The target is a RidA family protein from Pseudomonadota.

Target sequence: MKREALRVEPISSAEVPIERQSELVMEQMKLCLETAGASLDSVMKCNVYCTSTKHFAAFNAVYARYFPNYPPARIFVCTPEWFGPFDVEIDCIAMM

Starting binder sequence: HPPPRIIRLRFQLPSEDELIVRVWGDEDVKRRLGELDWPDYELVERRVEDGVLILRLRRRPRR

Predicted structure:
Amino acid sequence: MKREALRVEPISSAEVPIERQSELVMEQMKLCLETAGASLDSVMKCNVYCTSTKHFAAFNAVYARYFPNYPPARIFVCTPEWFGPFDVEIDCIAMM
Amino acid sequence: HPPPRIIRLRFQLPSEDELIVRVWGDEDVKRRLGELDWPDYELVERRVEDGVLILRLRRRPRR
């Protein structure tokens, strides 16, 4: 029966759009790389972790803006029981 | 040619105004990033755990 199954509990998580979260982290990644003496151009690999596959298209649209020519190797991983307040995590490996 | 130095960074996205950065690198990399004055964030915690520099940041009000 679907009468009661459609009741949705209120979501208490932050409602920052994935695009905004992605922009913030990519800008901080750029800053950190430059401070260390590297740059986005020297990134060899990125691992992206998300709470849901529904975030992929929005994240990818932002990500692609930071690597307009040749993006680094990338793995996108969905973690089905990732913790509620964080929607996206990313790590990168770069040459200096 | 000396071998290139490598840095690894991990960014955990805060749901609101927080960002956590993990830094794997040599001591010079960790020193530079540990002393970085983020223009848009306040550093609220800095520690080293198992050789990894961990920075917790909170967005500061605009000036």
């Amino acid at each position: 029966m679907k009468r009661e199954a459609l009741r949705v509990e209120p979501i208490s998580s932050a409602e920052v759009p994935i695009e905004r979260q992605s922009e913030l982290v990519m800008e901080q990644m750029k800053l950190c790389l430059e401070t260390a003496g590297a740059s986005l151009d020297s990134v060899m690999k990125c691992n992206v972790y998300c709470t849901s596959t529904k975030h992929f298209a929005a994240f990818n649209a932002v990500y692609a803006r930071y690597f307009p020519n040749y993006p680094p190797a990338r793995i996108f991983v969905c973690t089905p029981e990732w913790f509620g307040p964080f929607d996206v995590e990313i790590d990168c490996i770069a040459m200096m | 040619h000396p071998p290139p130095r490598i840095i690894r960074l991990r960014f955990q996205l805060p749901s609101e105004d927080e960002l956590i950065v993990r830094v794997w690198g040599d001591e010079d990399v960790k020193r530079r990033l540990g002393e970085l004055d983020w223009p848009d964030y306040e550093l609220v915690e800095r520690r080293v755990e198992d050789g990894v520099l961990i920075l917790r940041l909170r967005r500061r009000p605009r000036r």

All structures and binding effects described here are inferred by computation, and none has been observed experimentally.

## Step 1

The starting binder, the first reference, receives two loop swaps, L13M and E16L. Its Leu13 rests against target Gln21 and Val25, while Glu16 only grazes target Val16. L13M with E16L — predicted call: no appreciable difference.

Met13 turns to target Phe86, and Leu16 meets Pro85 and Phe86. The new hydrophobic contacts may simply offset those given up. Neither swap is kept.

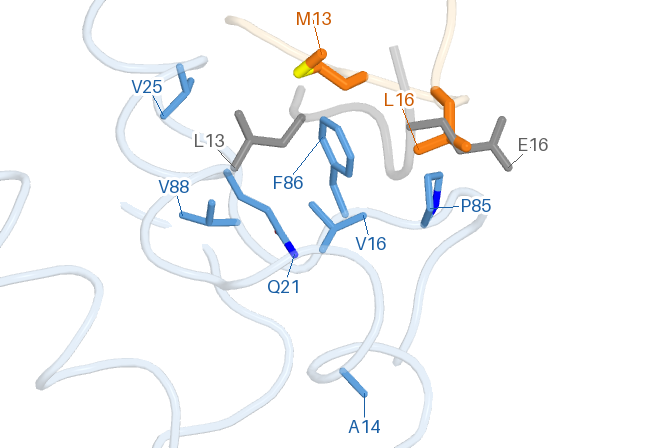
L13M and E16L near target Gln21, Val25, Pro85 and Phe86, with old side chains gray, new ones orange and target residues blue. The close-ups each come from a single predicted structure, whose polar contacts are dashed; the description keeps to bonds found in a majority of the models.

## Step 2

R8A removes a first-strand arginine that forms a salt bridge with target Asp91 and touches Ile93. L33R replaces a helix leucine lying against target Cys32 and Thr35. Due to these swaps, the predicted interaction is severely undermined.

The variant cannot be placed reliably on the target. A charge at the largely nonpolar helix contact is a plausible cause, as is the shortened side chain at position 8.

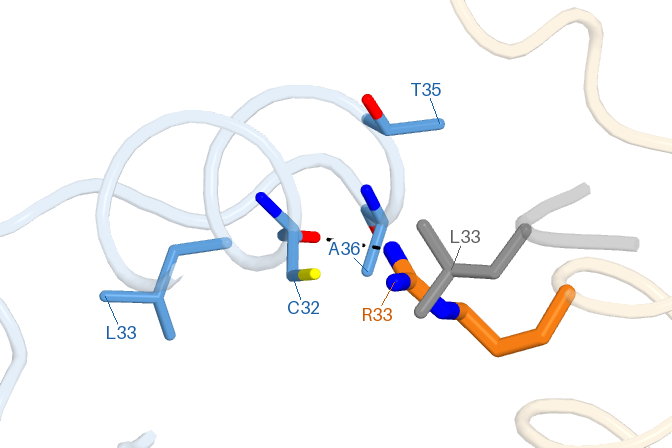
L33R beside target Cys32, Leu33, Thr35 and Ala36.

## Step 3

R8S and L33D alter the same binder positions, and L19W enlarges a second-strand residue touching target Gln28. If these swaps were made, binding would probably be heavily compromised.

Again no dependable bound arrangement emerges. Either charge may be unwelcome at position 33, but both variants also lose Arg8, and here tryptophan could add crowding.

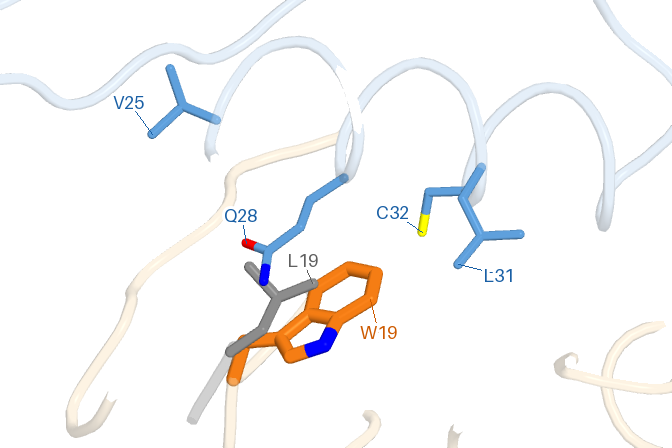
L19W near target Val25, Gln28, Leu31 and Cys32.

## Step 4

The swaps are L9F, L13Q and R32E. Binder Leu9 sits against target Cys32, Leu33 and Cys92, with a backbone hydrogen bond to the last. Leu13 touches target Gln21 and Val25, and Arg32 touches Ala36. The trio — predicted call: worse.

Phe9 retains the same partners, Gln13 moves to target Leu24 and Phe86, and Glu32 disengages. Binder Tyr41 gains a hydrogen bond to target Gln28, but binder Ile7, Leu33 and Leu36 lose nonpolar contacts. The larger ring may push these neighbors away, although its effect is not isolated.

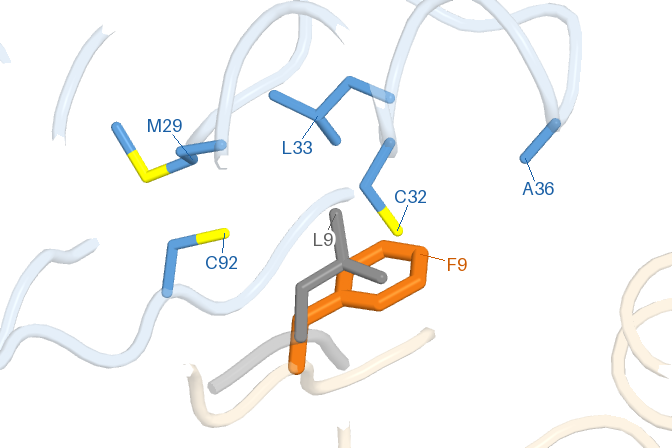
L9F among target Met29, Cys32, Leu33 and Cys92.

## Step 5

L9K, R10E and F11L change the middle of the binder's first strand. Leu9 occupies the site around target Cys32, and Arg10 pairs with target Glu89. Phe11 contacts target Val25, Gln28, Met29 and Cys32, and its backbone bonds to Ile90. Due to these swaps, the modelled interaction is greatly weakened.

No trustworthy complex is obtained. Lysine would bring charge into a hydrophobic site, glutamate would face acidic target residues, and leucine would fill less space than phenylalanine.

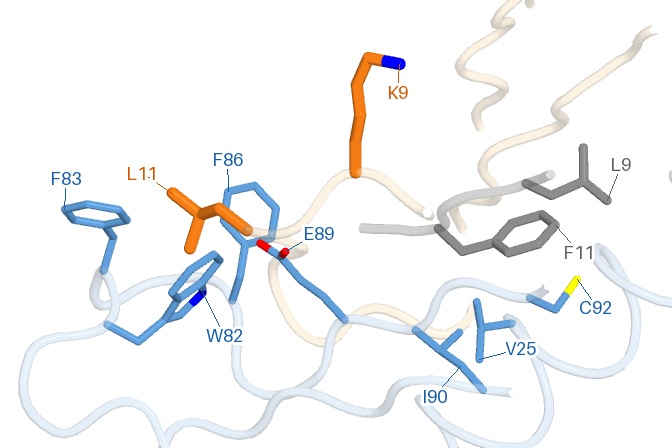
L9K and F11L, laid onto the earlier design's pose, with target Val25, Glu89, Ile90 and Cys92.

## Step 6

E16L is now paired with L33I. Binder Glu16 just brushes target Val16, and Leu33 lies on target Cys32 and Thr35. If both swaps were made, binding would probably be essentially untouched.

Leu16 reaches target Ile11, Val16 and Phe86, while Ile33 keeps Cys32 and trades Thr35 for Ala36. Position 33 appears to tolerate another aliphatic residue. The starting binder remains the reference.

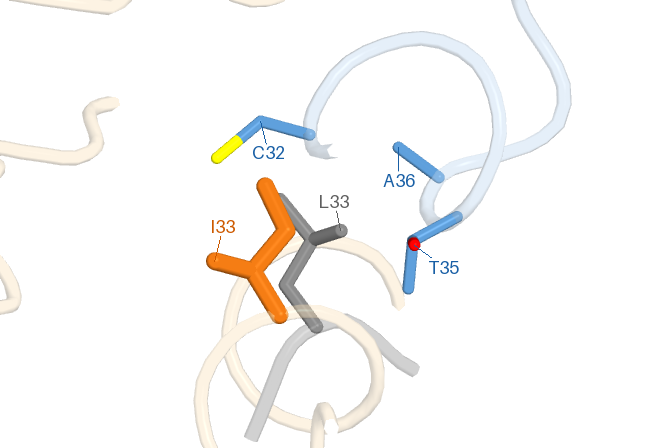
L33I beside target Cys32, Thr35 and Ala36.

## Step 7

E16F puts a ring at the binder position that skims target Val16, and V29I lengthens a helix residue touching target Met96. E16F with V29I — predicted call: better.

Phe16 spreads across target Ser13, Val16, Arg20 and Leu24. Ile29 adds target Ala36, while binder Ile7 loses Met96. Both swaps extend nonpolar contact, and since leucine at position 16 brought no net gain, a broader ring may matter. The credit cannot be divided, and both enter the new reference.

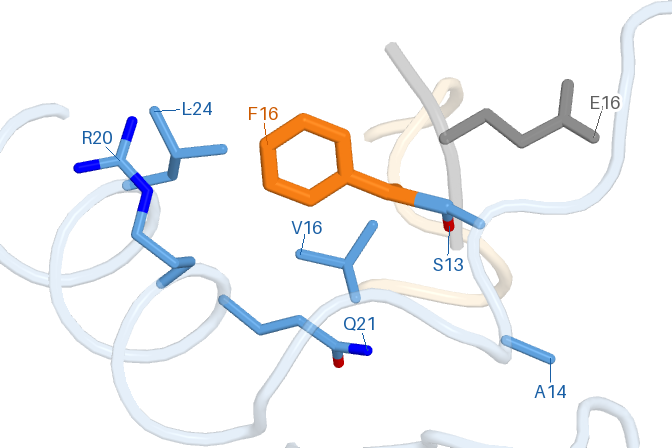
E16F near target Ser13, Val16, Arg20 and Leu24.

## Step 8

The swaps are L9E, Q12S and F16V. Binder Leu9 sits by target Cys32 and Leu33, Gln12 hydrogen-bonds to target Glu89, and Phe16 covers the patch around target Val16. Due to these swaps, the predicted interaction is badly undermined.

The variant's position on the target is uncertain. Burying a carboxylate at position 9 is probably costly, and the shorter residues at 12 and 16 may fall short of their partners.

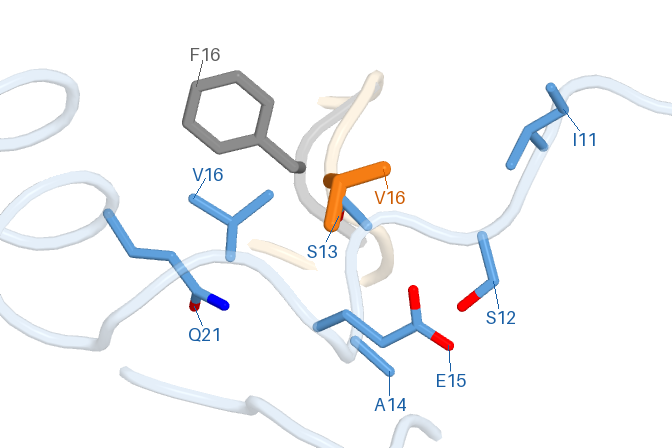
F16V, laid onto the earlier design's pose, near target Ile11, Ser13 and Val16.

## Step 9

I7V shortens a binder residue that touches target Ala94 and bonds to its backbone. R10W replaces the arginine contacting target Glu89 and Asp91, and L36Y enlarges a loop residue on target Leu31 and Thr35. If these swaps were made, binding would probably be much poorer.

Val7 and Tyr36 keep their partners, and Trp10 touches Asp91 without a salt bridge. Binder Leu33 gains target Ala36, but Phe11 loses target Val25 and Trp38 loses Gln28. Added bulk may disturb the fit, though the contacts hardly explain so large a decline.

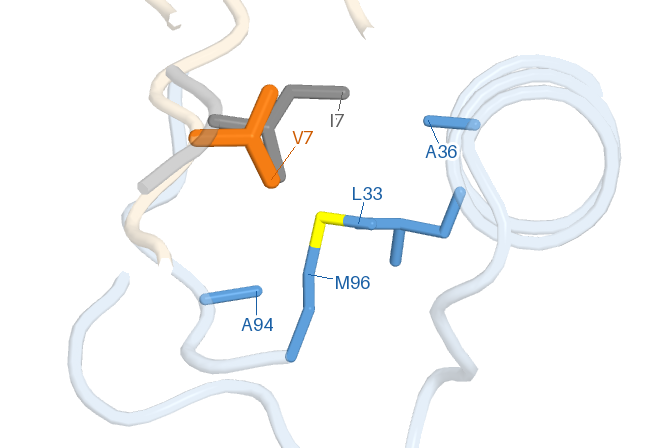
I7V near target Leu33, Ala36, Ala94 and Met96.

## Step 10

P39E replaces a binder loop proline resting on target Leu31, and R59W replaces an arginine in faint contact with target Leu24. P39E with R59W — predicted call: worse.

Glu39 only skims target Arg3, whereas Trp59 lies along Val8, Glu9 and Pro10. Binder Tyr41 gains target Leu24, but Phe11 loses target Val25, Phe16 loses Val16, and Gln12 loses its bond to Glu89. Peripheral contact seems to come at the expense of the established interface.

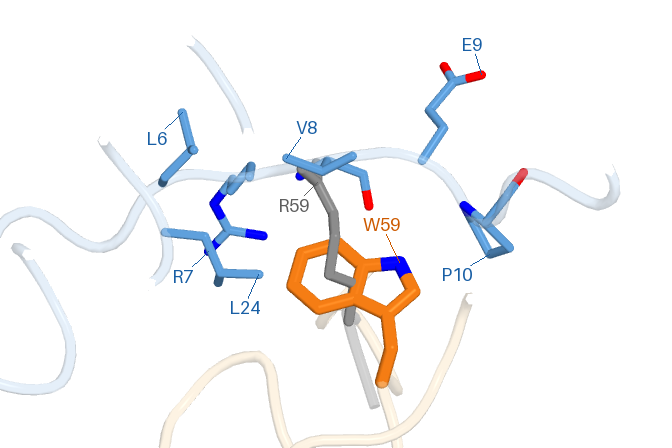
R59W beside target Val8, Glu9 and Pro10.

## Step 11

I7N, F11L and F16E each replace a hydrophobic binder residue. Ile7 touches target Ala94, Phe11 fills the space from target Val25 to Cys32 and Ile90, and Phe16 covers target Val16 and its surroundings. Due to these swaps, the computed interaction is sharply weakened.

The backbone bonds at positions 7 and 11 persist. However, Asn7 shifts its side chain to target Met96, Leu11 misses Val25 and Cys32, and Glu16 touches only Ile11. Strand pairing apparently cannot compensate for reduced hydrophobic coverage.

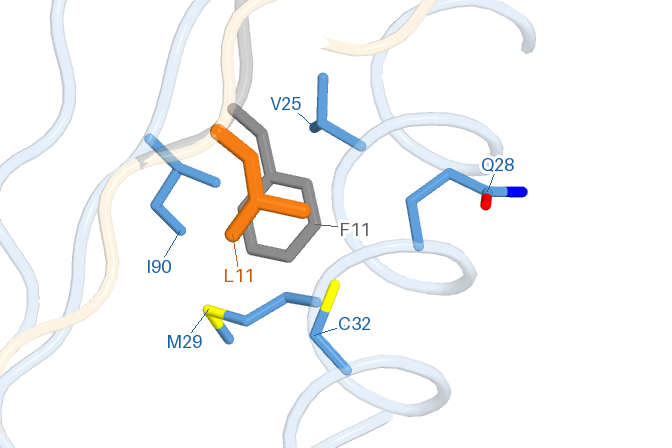
F11L among target Val25, Gln28, Met29, Cys32 and Ile90.

## Step 12

The swaps are I6E, L9V and Y41W. Binder Ile6 lightly brushes target Ile93 and Ala94, Leu9 contacts target Cys32, Leu33 and Cys92, and Tyr41 touches target Gln28. If these swaps were made, binding would probably be seriously compromised.

Glu6 lies on target Ile93 and Met95, and Trp41 hydrogen-bonds to Gln28. Val9 keeps its backbone bond but loses its side-chain contacts, and binder Phe11 leaves target Val25. Valine is probably too short for a site that seems matched to leucine.

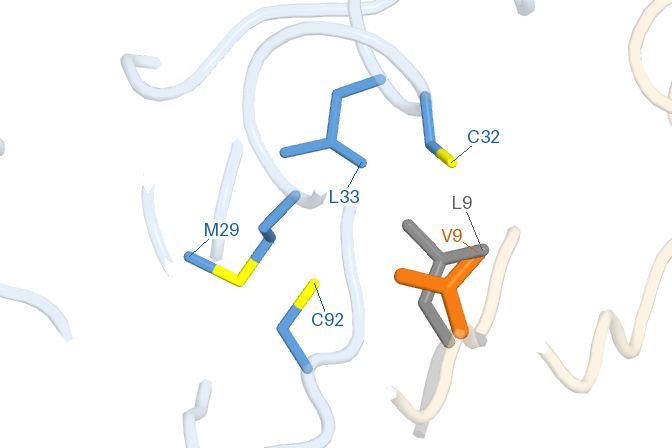
L9V near target Met29, Cys32, Leu33 and Cys92.

## Step 13

Q12H, L13M and D40Y are combined. Binder Gln12 hydrogen-bonds to target Glu89, Leu13 touches target Gln21 and Val25, and Asp40 has no lasting partner. The trio — predicted call: better.

His12 preserves the bond to Glu89, Met13 settles against target Leu24 and Phe86, and Tyr40 stays unengaged. The gain comes despite losing the Arg8–Asp91 and Arg10–Glu89 binder–target salt bridges and Phe11's contact with target Val25. Methionine may complement the nearby binder Phe16, absent in step 1, but the contacts leave the cause open. All three swaps join the reference.

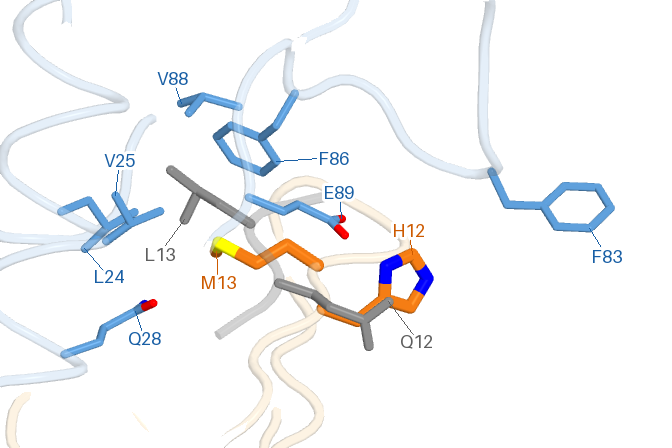
L13M and Q12H near target Leu24, Val25, Phe86 and Glu89.

## Step 14

F16P removes the binder ring, which now touches target Ser13, Val16, Pro85 and Phe86. Y40D restores aspartate at a position without persistent contacts. Due to these swaps, the predicted interaction is undermined.

Pro16 retains only target Pro85, and Asp40 has no partner, although binder Arg8 regains its salt bridge to target Asp91. Proline probably covers too little surface and may constrain the loop, but the loss of Tyr40 could also contribute.

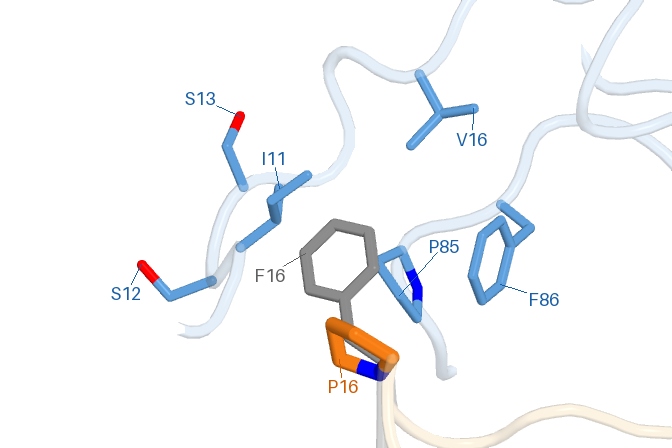
F16P near target Ser13, Val16, Pro85 and Phe86.

## Step 15

The swaps are R5V, S15W and L36H. Binder Arg5 meets target Met96 through backbone and side chain, Ser15 grazes target Pro85 and Phe86, and Leu36 rests on target Leu31 and Thr35. If these swaps were made, binding would probably be far weaker.

Val5 keeps Met96, Trp15 reaches target Pro10 and Pro85, and His36 loses Leu31. Both salt bridges lost in step 13 return, yet binder Phe16, Ile29 and Arg32 lose target Pro85, Ala36 and Thr35, respectively. Close nonpolar fit appears to outweigh these charge pairs.

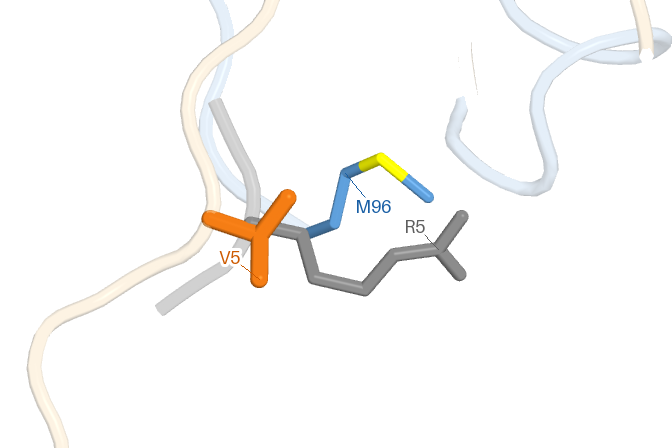
R5V beside target Met96.

## Step 16

P4W, R5M and R8W alter binder residues touching target Met95, Met96 and Ile93, respectively. The trio — predicted call: much worse.

Each replacement keeps its partner. Binder Arg32 exchanges target Thr35 for a hydrogen bond to the Ala36 backbone, and binder Ile29 loses Ala36. The tryptophans add bulk without finding new partners, but these modest changes leave the size of the decline unexplained.

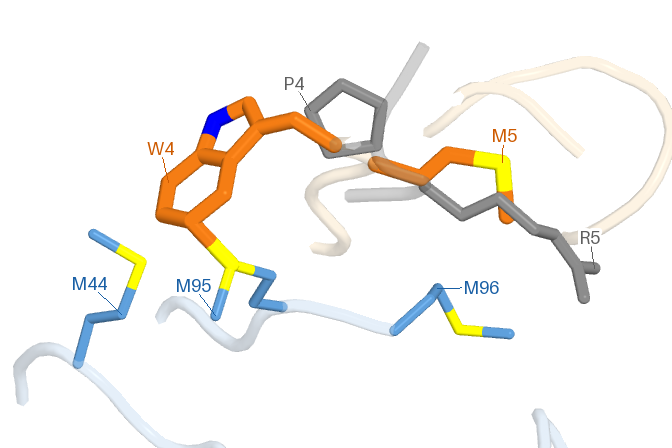
R5M and P4W near target Met44, Met95 and Met96.

## Step 17

W38R, Y40D and Y41M remove a cluster of binder aromatics. Trp38 lies on target Leu31 and Cys32, Tyr40 is unengaged, and Tyr41 skims target Leu24 and Gln28. Due to these swaps, the modelled interaction is strongly undermined.

Arg38 keeps target Leu31 and hydrogen-bonds to Gln28 but loses Cys32, while Met41 scarcely reaches Gln28. Binder Ile29 and Arg32 also lose contacts with the target helix. A polar bond probably cannot replace the indole's broad coverage, although the tyrosines may matter too.

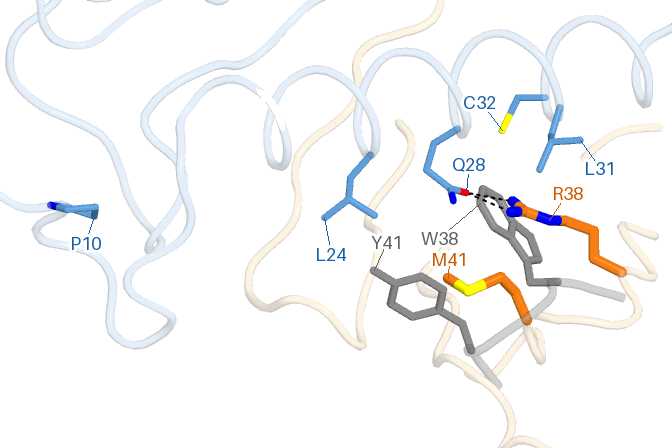
W38R and Y41M near target Leu24, Gln28, Leu31 and Cys32.

## Step 18

P3R and G25A change binder loop residues with no persistent target contact. R10S shortens an arginine that now forms a salt bridge with target Asp91. If these swaps were made, binding would probably be improved.

Arg3 and Ala25 stay unengaged, and Ser10 only brushes target Ile90 and Asp91. Elsewhere, binder Tyr40 now hydrogen-bonds to target Glu4 and lies against Leu6 and Arg7, while binder Arg5 and Ile7 lose side-chain contacts with target Met96 and Ala94. The gain may reflect a shift that engages the target's N-terminal segment, though no single swap can be credited. All three are kept.

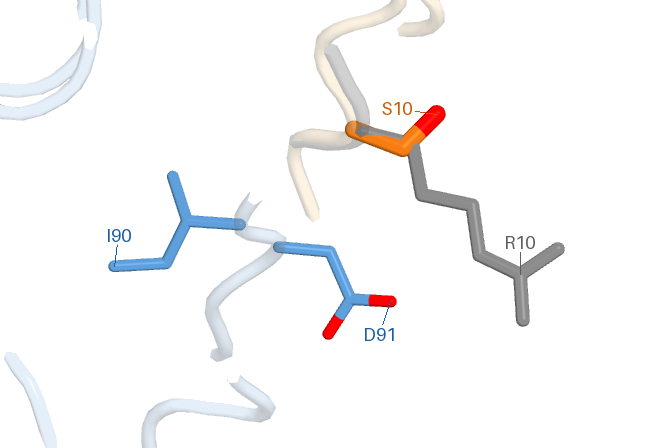
R10S beside target Ile90 and Asp91.

## The resulting design

The step 18 variant is the best overall, with a confidently modelled interface and much better predicted binding than the start. It carries P3R, R10S, Q12H, L13M, E16F, G25A, V29I and D40Y.

Final binder sequence: HPRPRIIRLSFHMPSFDELIVRVWADEDIKRRLGELDWPYYELVERRVEDGVLILRLRRRPRR

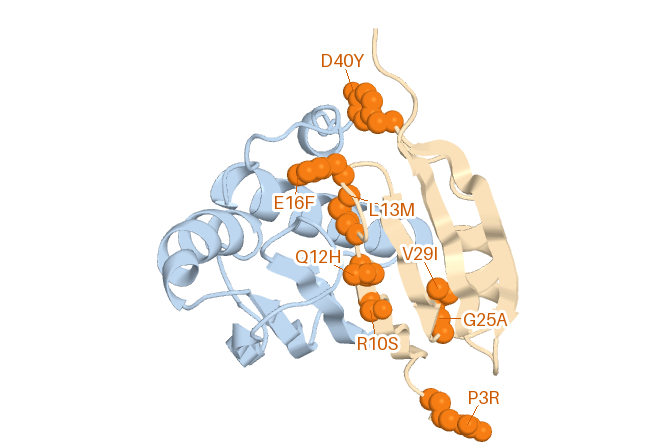
The final complex, with the target pale blue, the binder pale orange and side chains differing from the start shown as orange spheres.

## What the target favors

The predictions favor a binder strand whose residues 5, 7, 9 and 11 pair with the backbone of target Met96, Ala94, Cys92 and Ile90. Its central side chains are best kept hydrophobic and closely sized: leucine at 9 against target Cys32, Leu33 and Cys92, and phenylalanine at 11 against Gln28, Met29 and Cys32. Aliphatic residues at binder positions 29, 33 and 36, together with Trp38, cover the target helix from Gln28 to Ala36.

At the edges, the favored design places Met13 by target Leu24 and Phe86, Phe16 across Ile11, Val16, Pro85 and Phe86, a hydrogen-bonding residue at 12 by Glu89, and Tyr40 against the target's N-terminal segment. The salt bridges from binder positions 8 and 10 appear dispensable, although every variant replacing Arg8 itself fares poorly.

The predictions disfavor variants with charge at binder positions 9, 33 or 38, smaller residues at 9, 11 or 16, or tryptophan added along the first strand. Because the swaps always come in combination, each preference remains an inference.